Editing a nanobody against a HigA antidote protein

The target is a bacterial addiction module antidote protein of the HigA family: MHIPANRPPTHPGKILKEEFLILMGITQQELANQLKMSYQRISEIVNEKRGISESTALRLAKFFDTSVEFWFNLQRACNLYYAQKKNLKY

The starting nanobody, numbered sequentially along its chain: QVQLQESGGGLVQAGGSLRLSCAASGRTDDNRIMGWFRQAPGKEREFVAAVILSNGKTYNADSVKGRFTISRDNAKNTVSLQMNSLKPEDTAVYYCAALSVSYGSGDYERYWGQGTQVTVSS

Computed backbone of the complex, before any changes:
């Protein structure tokens, strides 16, 4: 897992929007309906205000036919980047 | 390392039909979603249709609903777009796209074909 030293990794919500939703031509509301999730939670993820939980990763993996690890690894890269930034100040 | 090659474009009269084909080659095992976009002169590239390769679920833009049908043939690594009841406003370069997603990692890549011209005369 590569974590950029000088900029944050791409948030999984941006990847969901720019790679998956755009390629399939579906709206955030349609995704929310298909995943049985609120529109607000999907919107917060896509706008990078909320991370991808284990429950969300399972639903995304099933719907898009990815591994669950694909979504976990994207989220973990973000989490580690910010944890490392905190630690470098010490 | 996925190459996409479109075929089947051409000139057709309004009301006619065309079938576009997109063959994927290279490392295709990780492809998850394939689809079609189009770009008319002076306009942004727009979504036309997509299919999830594992289960065959399809999605169409509202502008082509009922007229265009995307289908897949996983044995040949191809997707096709059957275009019926063509209108002059369907005139565009049609691009095949694929999203490849690595198993067990966070790696992904989007691929584009070179495009095929569809021209619908009135």

All structures and binding changes here are computational predictions, with no measurement to confirm them.

What happens when L99F and R110W change the binder's CDR3, where L99 touches target E19, F20 and L23, and R110 forms a salt bridge with target E19 and a hydrogen bond to E18's backbone? The mutant is predicted to be damaging, so the start remains the running best. F99 shifts to target F20 and F70, while W110 meets L23 and hydrogen-bonds to E19. Losing the charge pair may contribute, as may contacts lost around target L23 to G25.

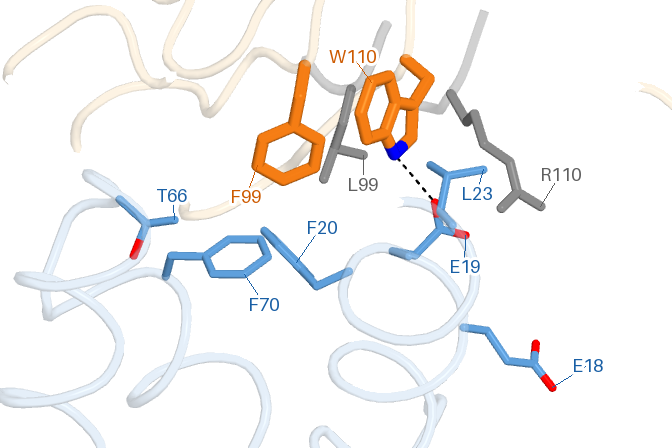
L99F and R110W near target E19, F20 and L23, with old side chains gray, new ones orange and target residues blue. Dashes in these pictures mark polar contacts in a single prediction; only those that persist from model to model count as bonds in the text.

What about D107S, Y108R and R110H in CDR3, where D107 grazes target F70, Y108 rests against target I15, E19 and F70, and R110 pairs with E19? This is predicted to be damaging. R108 keeps the tyrosine's partners and forms a salt bridge with E19, but H110 merely touches E19 and S107 has no stable contact. Relocating the positive charge apparently does not offset the other changes.

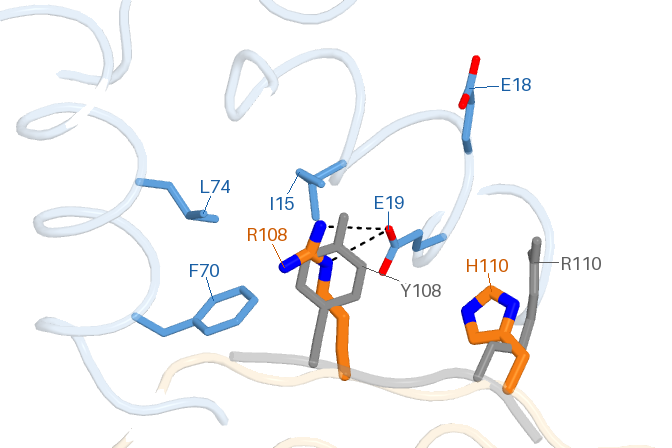
Y108R and R110H beside target I15, E18, E19 and F70.

How do S54A and S102K fare, given that CDR2's S54 hydrogen-bonds to target D65 and CDR3's S102 brushes target S67 and F70? The pair is predicted to be advantageous and becomes the running best. A54 touches D65 without the hydrogen bond, and K102 has no lasting partner. The contacts do not explain the gain.

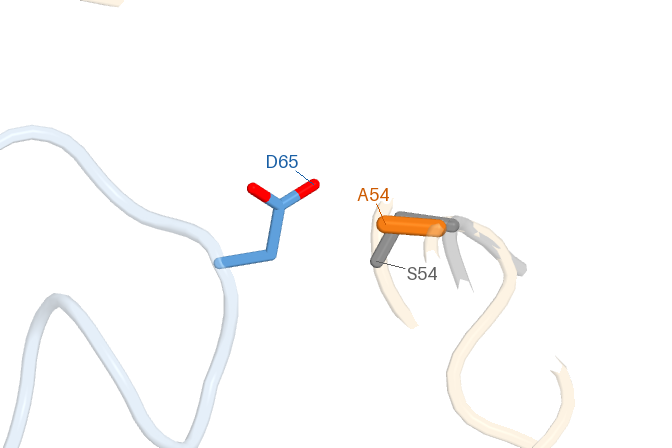
S54A beside target D65.

What does D107H do at a CDR3 position that only skims target F70? It is predicted to be tolerated, with about the same result, and is not carried forward. Histidine makes the same faint contact, suggesting that the interface depends little on this negative charge.

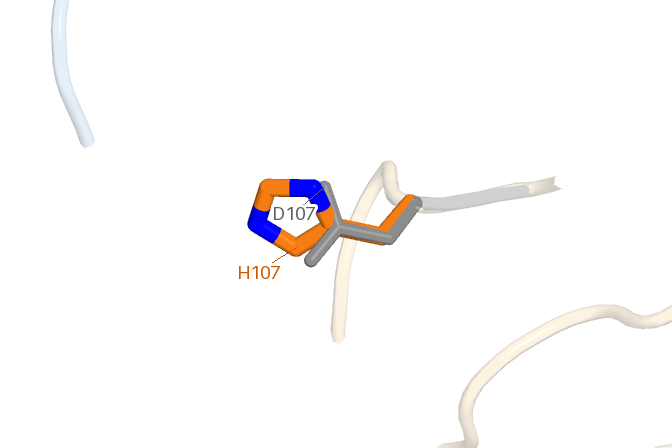
D107H, with no target residue close enough to draw.

What follows from A54Y and K57H in CDR2, where A54 touches target D65 and K57 has no regular partner? The prediction is that they are damaging. Y54 still meets only D65, and H57 finds no steady contact. The tyrosine may add bulk without benefit, though either edit could be responsible.

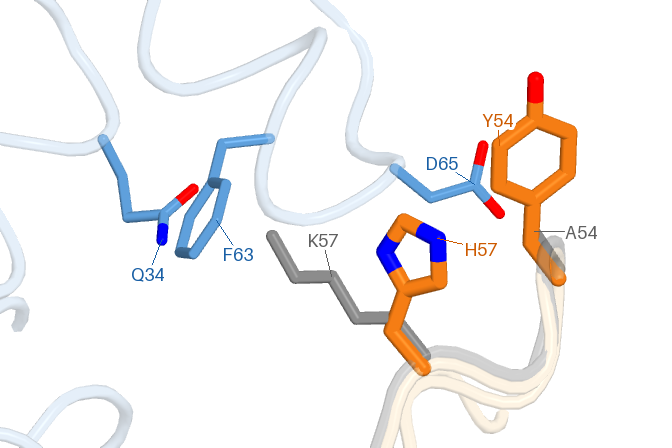
A54Y and K57H near target Q34, F63 and D65.

How does the binder respond to Y59W, V101M and D107E, when CDR2's Y59 lies against target M24 and I26, and in CDR3, V101 meets target F20, T66 and F70 while D107 grazes F70? The mutant is predicted to be severely damaging. W59 adds target F63, M101 keeps the same neighbors, and E107 drifts off. The contacts offer little explanation, although larger side chains might strain a close fit.

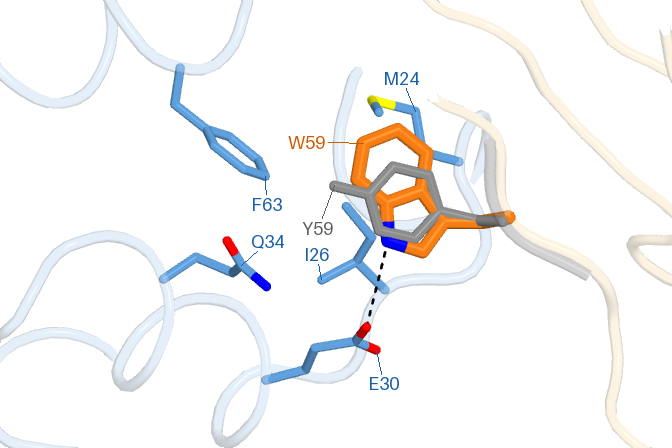
Y59W among target M24, I26, E30, Q34 and F63.

What if A50I, G106I and Y108I replace a CDR2 alanine touching target M24, a CDR3 glycine skimming target F70, N73 and L74, and the tyrosine against target I15, E19 and F70? Together they are predicted to be highly damaging. No reliable bound structure emerges. Branched isoleucine could crowd the two small sites or poorly replace the flat ring.

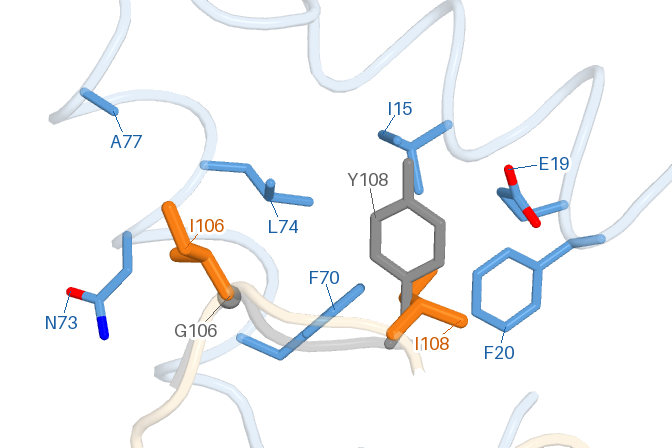
Y108I and G106I near target I15, E19, F70 and L74.

Where do Y103F and Y108K lead, changing the CDR3 tyrosines that touch, respectively, target S67 and target I15, E19 and F70? This mutant is predicted to be very damaging, and its placement on the target is uncertain. Lysine may cover the greasy I15 and F70 less well than a ring, but the hydroxyl lost at binder position 103 could also matter.

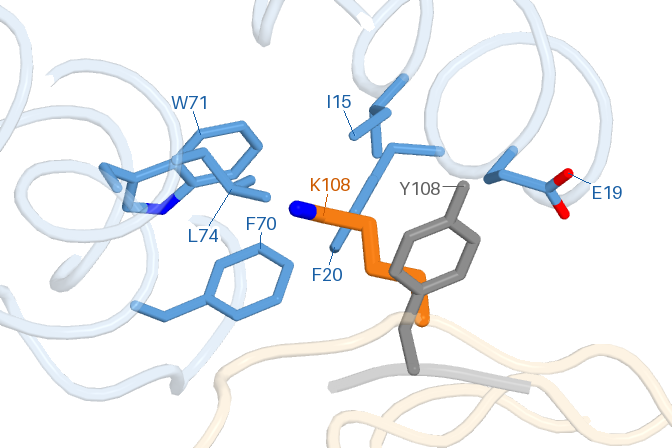
Y108K, laid onto the earlier design's pose, near target I15, E19 and F70.

What comes of I33L, at a CDR1 residue nestled against target L23, M24 and F64? The edit is predicted to be advantageous and joins the running best. Leucine trades L23 for target F20. Binder R32 also gains a salt bridge with target D65 and binder I52 reaches target F63, while binder L99 loses L23. Branching farther from the backbone probably suits this hydrophobic patch and lets neighboring residues settle.

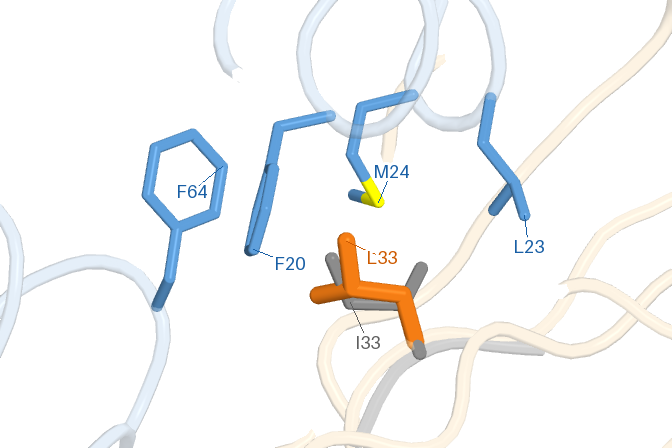
I33L among target F20, L23, M24 and F64.

How does G106R fare, at the CDR3 glycine lying lightly against target F70, N73 and L74? It is predicted to be severely damaging. The complex cannot be modelled with confidence. There may be too little room for arginine, or the loop may need glycine's backbone freedom.

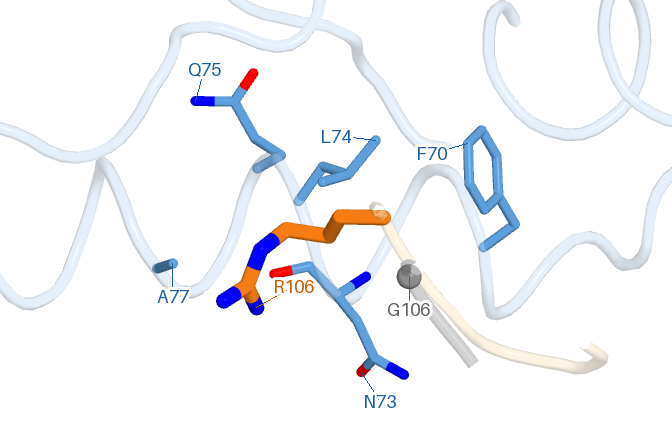
G106R, laid onto the earlier design's pose, near target F70, N73 and L74.

What if that same G106R comes with R32D and K57L, where CDR1's R32 has a salt bridge and backbone hydrogen bond with target D65, and CDR2's K57 now hydrogen-bonds to target Q34? The combination is predicted to be highly damaging, again without a dependable structure. Aspartate would be expected to repel D65, but G106R alone could account for the result.

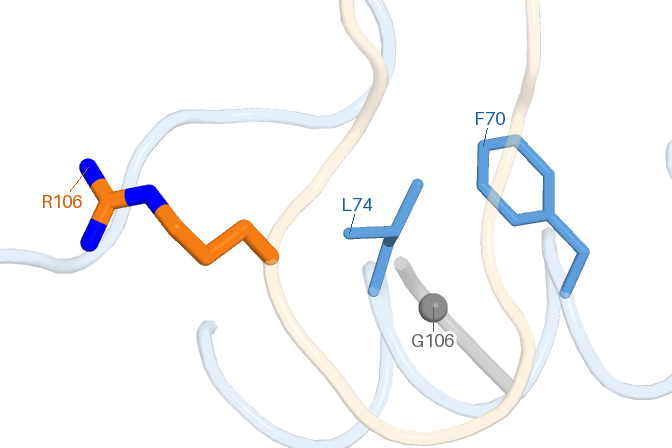
G106R, laid onto the earlier design's pose, beside target F70 and L74.

What does L99I do to the CDR3 leucine touching target E19 and F20? The prediction is that it is very damaging. Isoleucine keeps both partners and adds target L23, and binder Y108 gains a hydrogen bond to E19, so the contacts do not account for the loss. Branching next to the backbone may disturb the base of the loop.

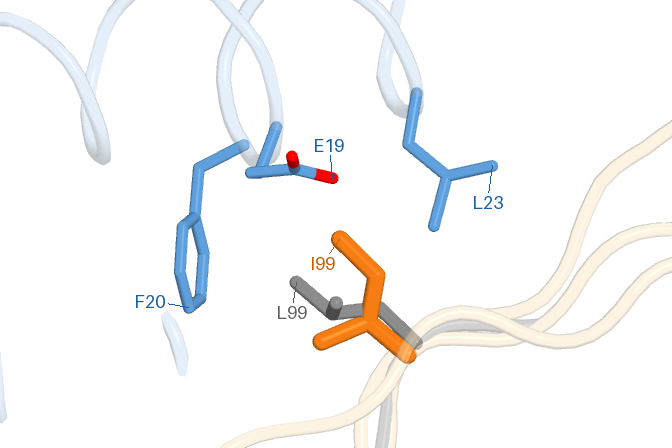
L99I beside target E19, F20 and L23.

And G104K, where the CDR3 glycine's backbone hydrogen-bonds to target S67? It is predicted to be strongly damaging. K104 bonds through its backbone to target S67 and N73 and touches E69, but binder R32 loses its salt bridge with target D65 and binder I52 leaves target F63. Making room for lysine may shift the binder at the expense of contacts elsewhere.

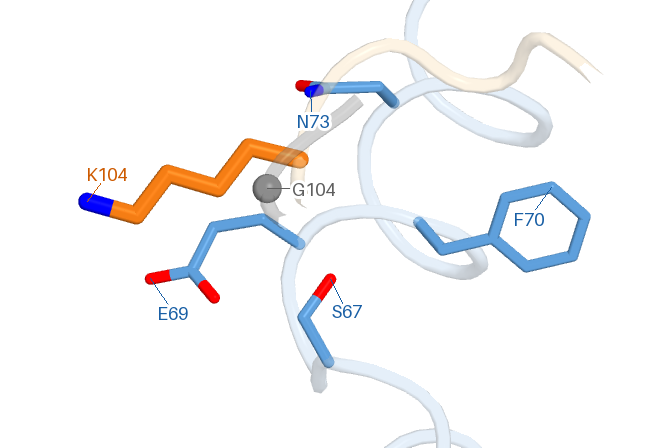
G104K near target S67, E69, F70 and N73.

What results from A54S, K57I and S105H, where CDR2's A54 touches target D65, K57 hydrogen-bonds to target Q34, and CDR3's S105 brushes target F70 and N73? The set is predicted to be advantageous and becomes the running best. The restored S54 touches D65, I57 gives up Q34 to graze target M24 and F63, and H105 keeps the serine's light contacts. Isoleucine may suit this hydrophobic rim, but no single edit can be credited.

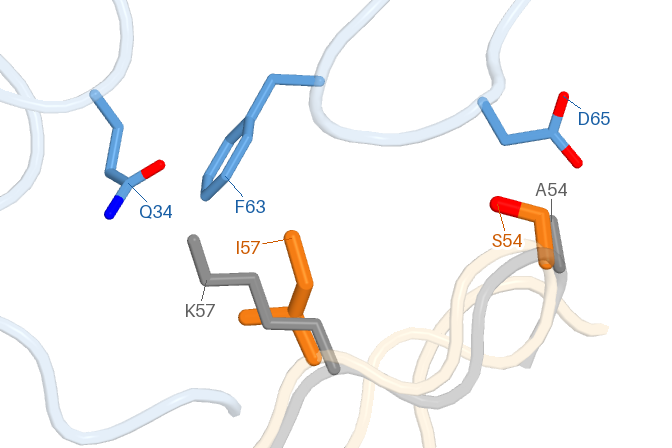
A54S and K57I near target Q34, F63 and D65.

How do I52L and D107N compare, with CDR2's I52 against target M24 and F63 and CDR3's D107 skimming target F70? They are predicted to be damaging. Both keep their partners, while target L23 passes from binder A50 to binder L33. Since histidine is tolerated at position 107, the altered shape at 52 is a plausible but unproven cause.

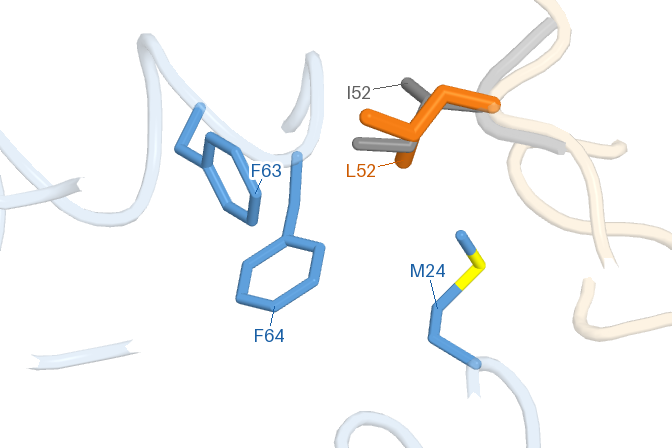
I52L beside target M24, F63 and F64.

What about R32N, V51Q and Y108F, where R32 pairs with target D65, CDR2's V51 grazes target M24, and Y108 covers target I15, E19 and F70? The mutant is predicted to be severely damaging. N32 keeps only the hydrogen bond to D65's backbone, while Q51 and F108 retain their predecessors' contacts. The missing salt bridge is a likely contributor, though the other edits may share the cost.

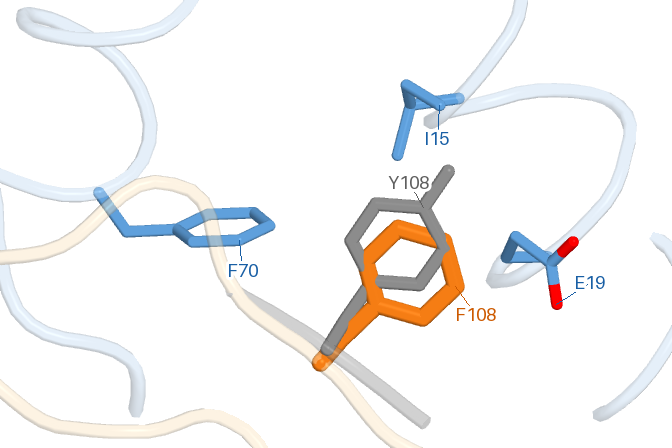
Y108F beside target I15, E19 and F70.

The overall best carries I33L, K57I, S102K and S105H, with S54 restored. It has a confidently modelled interface and is predicted to bind far better than the start: QVQLQESGGGLVQAGGSLRLSCAASGRTDDNRLMGWFRQAPGKEREFVAAVILSNGITYNADSVKGRFTISRDNAKNTVSLQMNSLKPEDTAVYYCAALSVKYGHGDYERYWGQGTQVTVSS

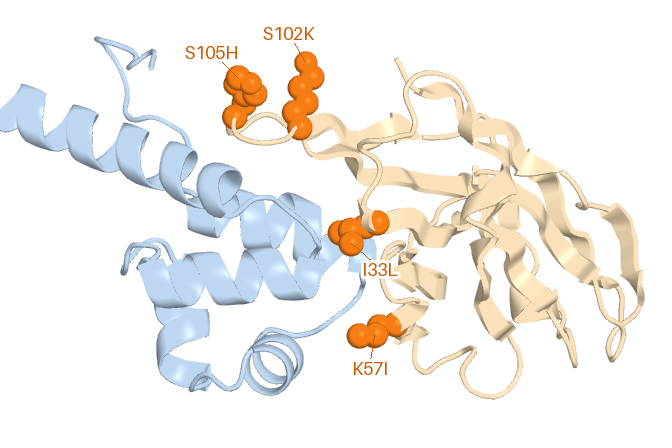
The final complex, with the target pale blue, the binder pale orange and side chains that differ from the start as orange spheres.

What does this target want from a binder? The predictions favor closely fitted hydrophobic side chains over target F20, L23, M24, F63, F64 and F70, supplied by binder L33, F37, F47, A50, I52, L99 and V101. Shape matters, with leucine favored over isoleucine at both 33 and 99. Binder Y108 covers target I15, E19 and F70, and binder Y59 lies against target M24 and I26 while hydrogen-bonding to E30 and Q34.

The predictions also favor keeping binder R32 and R110 opposite the acidic target D65 and E19, although these arginines, like the tyrosines, are only ever changed alongside other residues. They favor glycine at binder position 104, whose backbone bonds to target S67 and N73, and at 106. Peripheral binder positions such as 57, 102, 105 and 107 accept some substitutions. The changes to avoid are long side chains at those glycines, isoleucine at 99 and, less certainly, loss of either salt bridge or extra bulk at positions that already fit.